Tuning a nanobody against bacterial dihydrofolate reductase

The starting design is a nanobody modelled against a loop-rich face of bacterial dihydrofolate reductase.

Target sequence: MSEIVLVVAIADNGVIGRRGAIPWHISEDLKRFKALTLGHTIVMGRKTWDSLPKKPLPGRVNVVVTRQTDWQAEGAITASSLGKATAGTSGTVMVIGGAEIYERALPLASRIELTEVHKAFDGDARFELDRTGWHETAREDHVTPDGLRYSYVTLTR

Starting nanobody: EVQLVESGGGLVQPGRSLTLSCAASGFTSSINLMGWYRQAPGKQRELVAAIQTRGTAYADSVKGRFTISRDNAKNSIYLQMNSLRPEDTALYYCAAYVRRTEKEYWGQGTQVTVSS

In silico complex, binder last:
Amino acid sequence: MSEIVLVVAIADNGVIGRRGAIPWHISEDLKRFKALTLGHTIVMGRKTWDSLPKKPLPGRVNVVVTRQTDWQAEGAITASSLGKATAGTSGTVMVIGGAEIYERALPLASRIELTEVHKAFDGDARFELDRTGWHETAREDHVTPDGLRYSYVTLTR
Amino acid sequence: EVQLVESGGGLVQPGRSLTLSCAASGFTSSINLMGWYRQAPGKQRELVAAIQTRGTAYADSVKGRFTISRDNAKNSIYLQMNSLRPEDTALYYCAAYVRRTEKEYWGQGTQVTVSS
Repeated sequence: MSEIVLVVAIADNGVIGRRGAIPWHISEDLKRFKALTLGHTIVMGRKTWDSLPKKPLPGRVNVVVTRQTDWQAEGAITASSLGKATAGTSGTVMVIGGAEIYERALPLASRIELTEVHKAFDGDARFELDRTGWHETAREDHVTPDGLRYSYVTLTR
Repeated sequence: EVQLVESGGGLVQPGRSLTLSCAASGFTSSINLMGWYRQAPGKQRELVAAIQTRGTAYADSVKGRFTISRDNAKNSIYLQMNSLRPEDTALYYCAAYVRRTEKEYWGQGTQVTVSS
């Protein structure tokens, strides 16, 4: 039985990305992302794959969801749908974006490892997270050296 | 000395089976992810099957035909390859990732050739 977990950072205005990149820099959130995802299968869309600074991400099975049948990437598994990506995997599946993949995965997810970025940012990728029916089971509040506030939040159902 | 040694490759007819083995030796830290990759001539190296603490994953092209397994006592992984096709012809590599050191290790590969 596969557990599906979203790993996502969302700004105050719902922005998750701009021009294929994250518009903020929080080095501790990058470390947390690595700690959460190491040892698990990670599932992403092709745009997110293209944005990775190093690919595949080491120590994790990288699965890219794309309908392009001739698409290949070194070190990645290709799946034609989110459903096939999750069916081909046992254990926990960490969904890491982008917006379309988050939207498709949300109805199937049992946990969200959320980073709340407490500032509005300009961006062209958004994810509206309706928290109805979710329970907040953990919260850690943080601030960067430059004064950007952020929180790690675990949502379960 | 850290080593991954693959064995079990060979020439087989379509529809037949092979079992690949990968023995890991010289590791002082736990191996967190092991897997089988393959590279056919002119193609990128692709992940075929992986085994990790929390489960397994398979490429769509091999699901239902290939099975990865691990023997922790022997520090080894295996790839059972059934119903082999000419398209499975490739150099097969074993790889391991150690989280403590953040290092990847690769074997030298074992050739699998499926030819009628």

Numbering runs sequentially along each chain and follows no antibody scheme. In the binder's CDR1, L33 rests against target G59, R60 and V61. In CDR2, Q52 and T56 hydrogen-bond to target T41 and S90, respectively. In CDR3, Y97 covers target L38, P58 and G59, while E102 forms a salt bridge with target K34. The framework also touches the target, around E74, I77 and G88.

Each variant is compared with the parent, the best design so far. All structures and changes in binding come from computation, not measurement.

What does the CDR3 replacement Y97L do?

Result: Predicted affinity decreases sharply. The tyrosine lies across target L38, P58 and G59, whereas the leucine variant cannot be placed reliably on the target. The broad ring may help seat the nanobody.

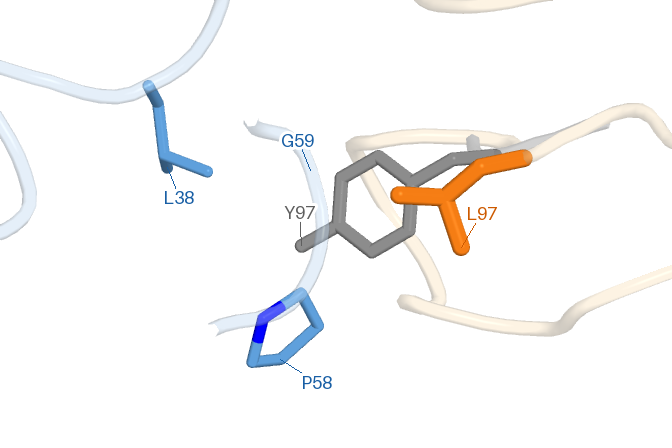
Y97L beside target L38, P58 and G59, with the old side chain gray, the new one orange and target residues blue. Only one of the repeated predictions is pictured each time, with dashes for its possible hydrogen bonds; the description keeps to bonds found in a majority of the models.

How does Q52Y in CDR2 fare?

Result: It is predicted to weaken binding. Tyrosine still touches target H40 and hydrogen-bonds to T41, but trades contact with V61 for G39. The slimmer, flexible glutamine probably fits better.

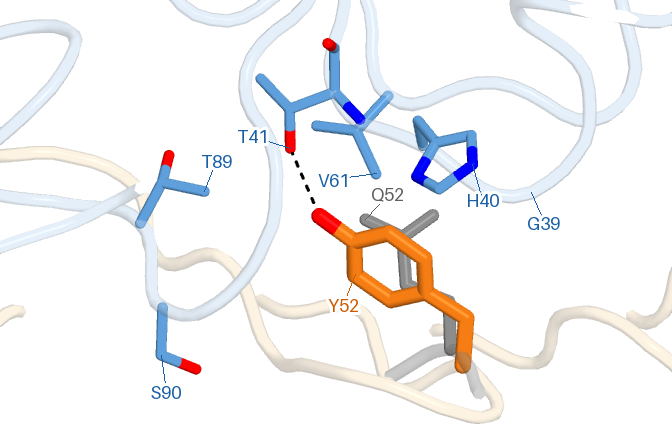
Q52Y near target G39, H40, T41 and V61.

What follows from reversing a CDR2 charge with R54D?

Result: Predicted affinity increases greatly. Arginine only grazes target S90 and G91, while aspartate hydrogen-bonds to H40 and the backbone of T92. A short hydrogen-bond acceptor seems to suit these loops. This variant becomes the parent.

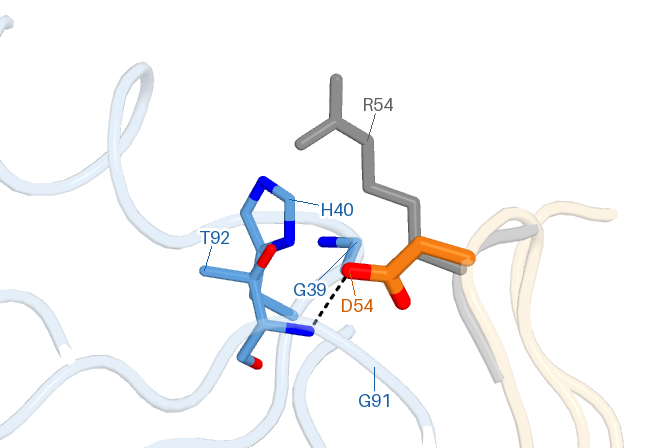
R54D near target H40, G91 and T92.

What if the same position takes proline, D54P?

Result: Binding is predicted to weaken. Proline just brushes target G91, and its side chain cannot hydrogen-bond to H40 or T92, which likely explains the decline.

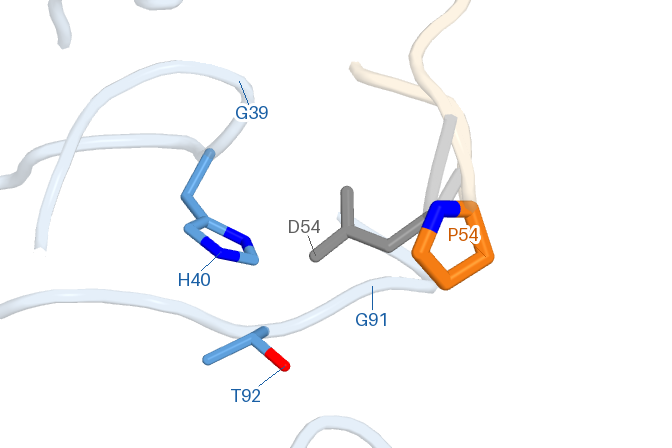
D54P beside target H40, G91 and T92.

How does trimming a CDR2 side chain with T56A turn out?

Result: Predicted affinity decreases. The side-chain hydrogen bond to target S90 disappears, although the binder's backbone still holds S90 and now reaches T89. Elsewhere, binder Q52 gains a bond to target H40, and binder Y37 leaves target G75. Which shift matters is unclear.

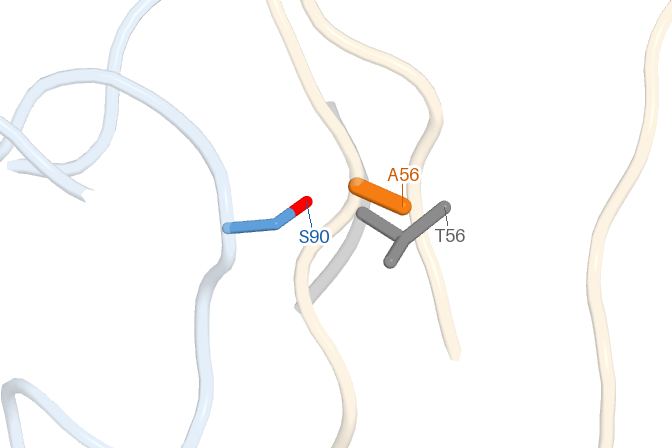
T56A next to target S90.

What does a larger ring, Y58W, do in CDR2?

Result: It is predicted to weaken binding substantially. Tryptophan presses against target V61, I77 and G88, but the backbone-to-backbone hydrogen bond with G88 is lost. Accommodating its bulk may pull the binder's main chain out of position.

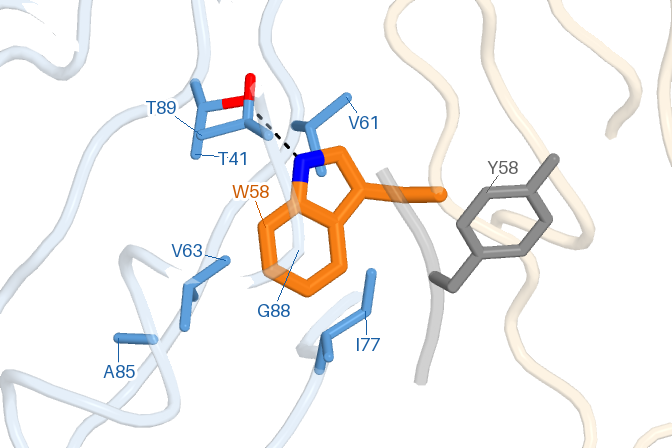
Y58W among target V61, I77 and G88.

And the neighboring replacement A57N?

Result: Predicted affinity falls. Asparagine keeps alanine's contact with target V61 and adds hydrogen bonds to T41 and T89, but the backbones of binder R45 and Y58 lose their bonds to target E74 and G88. The new bonds may not repay those losses and the cost of stripping water from an amide.

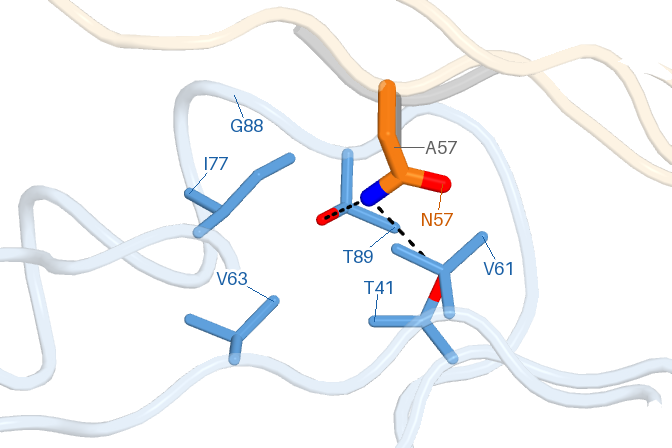
A57N near target T41, V61 and T89.

What happens with N32L in CDR1?

Result: It is predicted to strengthen binding. Asparagine scarcely reaches target G39 and G59, whereas leucine settles against L38 and G39. This nonpolar contact apparently outweighs binder R99 losing touch with target L38. N32L joins R54D in the parent.

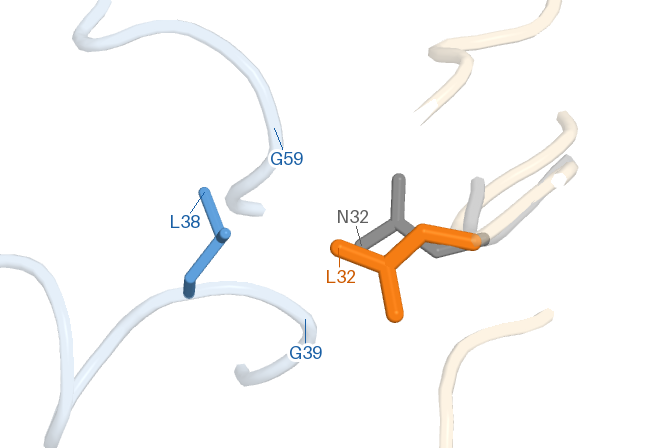
N32L beside target L38, G39 and G59.

Does T53H in CDR2 make a difference?

Result: Predicted affinity is about the same. Threonine only skims target G39, and histidine finds no lasting partner. Binder R45 and D54 lose hydrogen bonds to target E74 and H40, suggesting that these bonds are dispensable. The parent keeps T53.

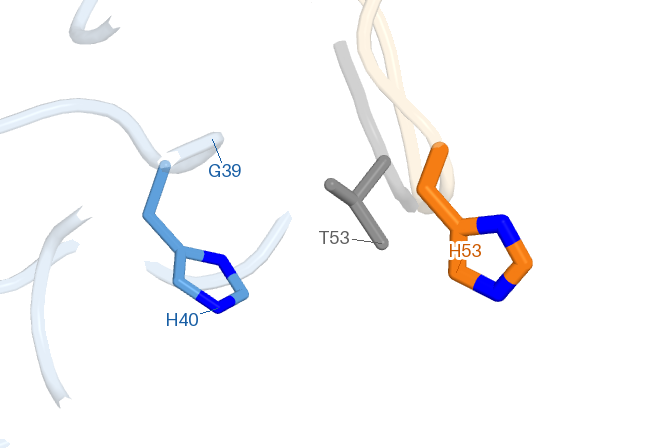
T53H near target G39 and H40.

What comes of removing a CDR2 ring with Y58V?

Result: Binding is predicted to hold steady. Valine preserves the backbone bond with target G88, and binder A59 picks up contact with target I77. The main chain seems to matter more here than the ring. Y58 stays in the parent.

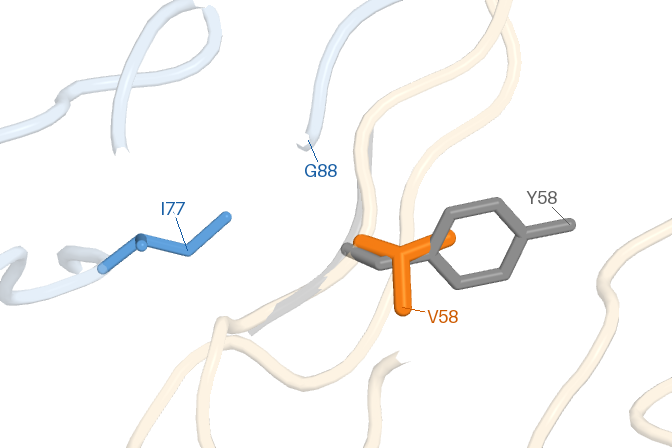
Y58V beside target I77 and G88.

How does CDR2 respond to an added side chain, G55L?

Result: Predicted affinity drops steeply. Glycine lightly touches target S90 and G91. Leucine reaches T41, but binder D54 loses its hydrogen bonds to target H40 and T92, and binder R45 its bond to target E74. The added bulk probably distorts the loop.

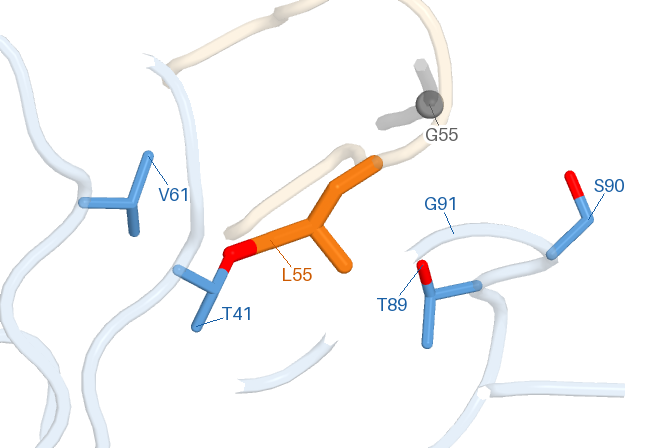
G55L near target T41, S90 and G91.

What is the effect of T56Q in CDR2?

Result: Predicted affinity hardly changes, and the parent retains T56. Like alanine, glutamine bonds to target T89 and S90 through its backbone and lacks threonine's side-chain bond. That missing bond alone therefore cannot explain T56A, and the contacts at this position do not show why the two replacements differ.

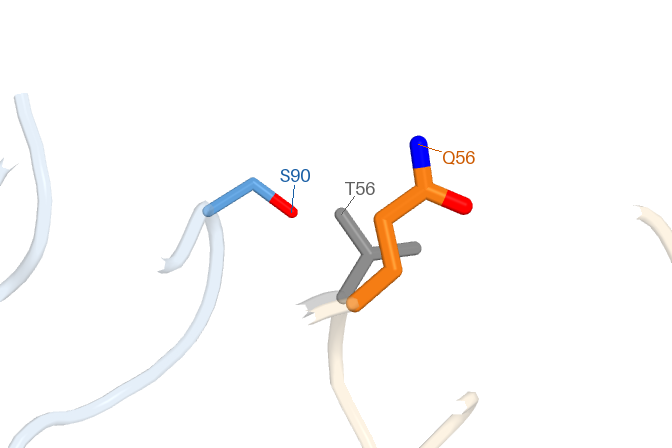
T56Q next to target S90.

Where does D54S in CDR2 lead?

Result: It is predicted to weaken binding. Serine keeps the hydrogen bond to target H40 but gives up aspartate's bonding to T92 and its contact with G91. It may be too short to span both loops.

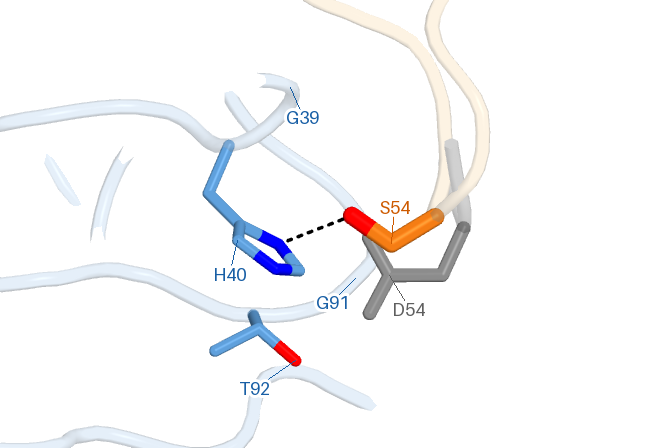
D54S among target H40, G91 and T92.

What about serine one position along, G55S?

Result: Predicted affinity decreases. Like glycine, serine makes only glancing contact around target S90 and G91. Binder D54 gains a backbone bond to target S90, but binder L32 leaves target G39, and framework Q44 and R45 release target E74. Even a small side chain may shift how the nanobody sits.

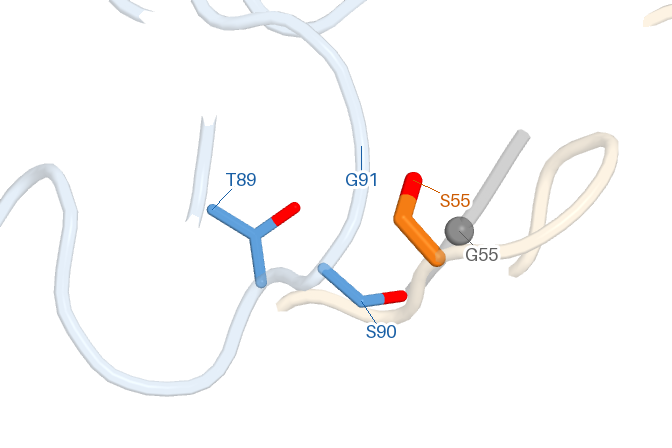
G55S near target T89, S90 and G91.

How does removing a CDR2 hydroxyl with Y58F play out?

Result: Predicted binding is essentially unchanged, and the parent stands. The backbone bond with target G88 survives, as it does with valine. New contacts from framework Q44 and K63 to target A73 and A87 bring no evident benefit.

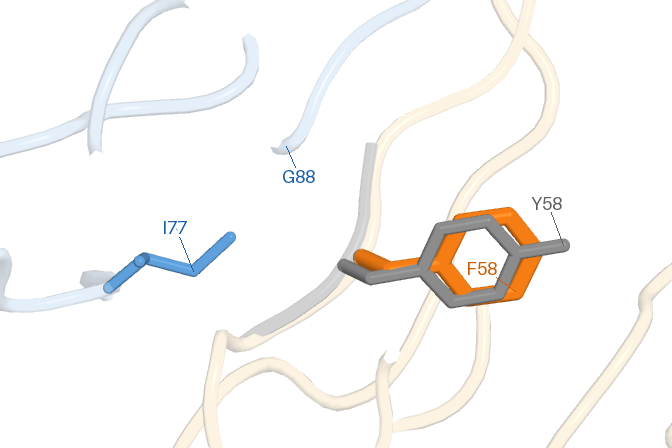
Y58F beside target I77 and G88.

What does Y97L do now that the parent carries N32L and R54D?

Result: Again, predicted affinity decreases sharply. Leucine touches target P58 and G59 but misses L38, and framework contacts with target E74 and G75 are lost. Tyrosine's reach across the whole patch seems important.

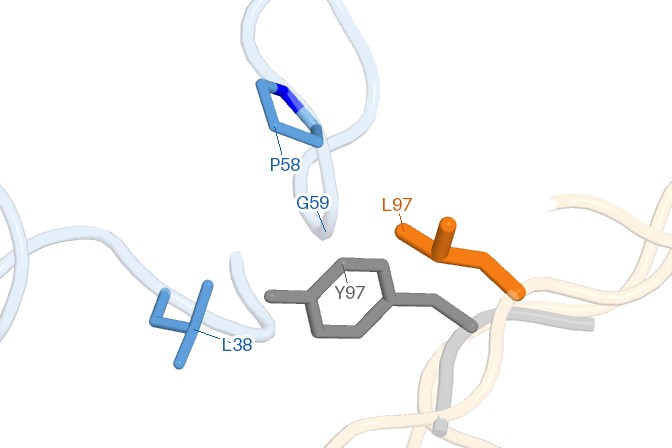
Y97L with target L38, P58 and G59.

What if CDR2 loses a charge through D54N?

Result: Predicted affinity stays about level, so D54 remains. Asparagine lets go of target H40 and G91 but still hydrogen-bonds to T92. Arginine, proline and serine all lack that link, suggesting that reaching T92 matters more than negative charge.

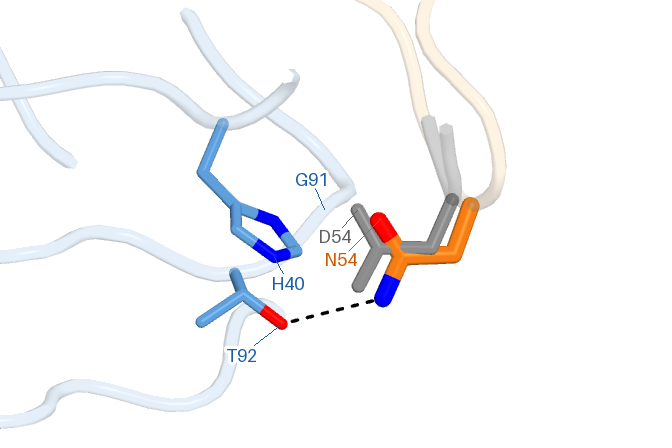
D54N near target H40, G91 and T92.

How does an aromatic replacement in CDR2, A57Y, fare?

Result: It is predicted to strengthen binding and is carried forward. Alanine meets only target V61, while tyrosine extends over V61, I77 and G88, and binder T53 gains contact with target H40. Covering this nonpolar patch apparently outweighs the loss of framework contacts with target E74 and G75.

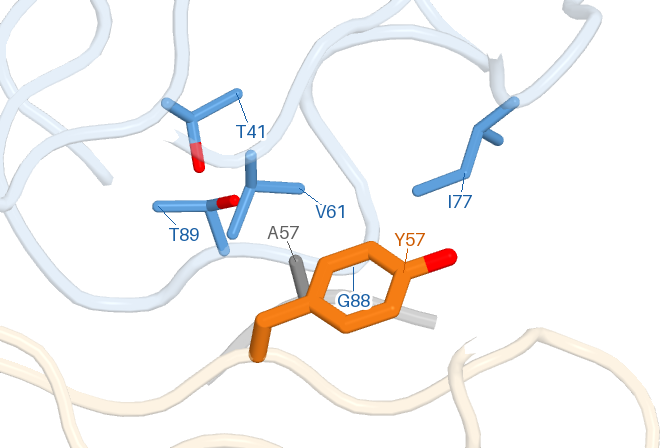
A57Y among target V61, I77 and G88.

The best design overall combines N32L, R54D and A57Y. Its interface is modelled with confidence, and its predicted binding is far stronger than that of the starting design.

Final nanobody: EVQLVESGGGLVQPGRSLTLSCAASGFTSSILLMGWYRQAPGKQRELVAAIQTDGTYYADSVKGRFTISRDNAKNSIYLQMNSLRPEDTALYYCAAYVRRTEKEYWGQGTQVTVSS

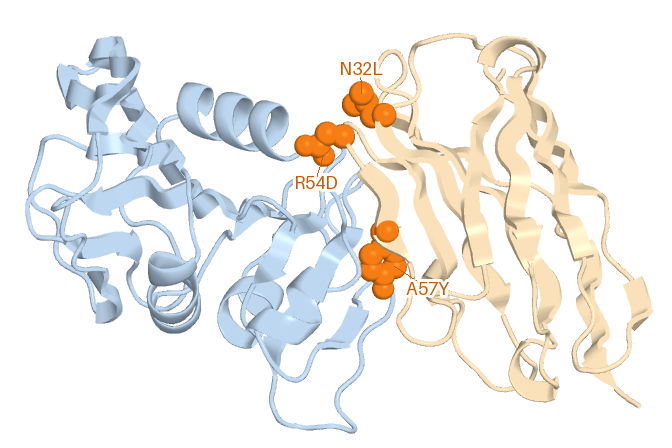
The final complex, with the target pale blue, the binder pale orange and the side chains from N32L, R54D and A57Y as orange spheres.

For this target, the predictions favor covering two largely nonpolar patches. Binder leucine at 32 and tyrosine at 97 serve the one around target L38 and P58, and tyrosine at 57 serves the one at target V61 and I77. Alongside them, CDR2 supplies hydrogen bonds: glutamine at 52 to target T41, aspartate or asparagine at 54 to target T92, and the backbone at 56 and 58 to target S90 and G88. Binder position 56 accepts threonine or glutamine, 58 accepts tyrosine, phenylalanine or valine, and 55 does best as glycine.

The predictions disfavor tyrosine at binder position 52, arginine, proline or serine at 54, leucine or serine at 55, alanine at 56, asparagine at 57, tryptophan at 58 and leucine at 97. New contacts appear to pay off only when CDR2 keeps its hydrogen bonds to the target loop from G88 to T92.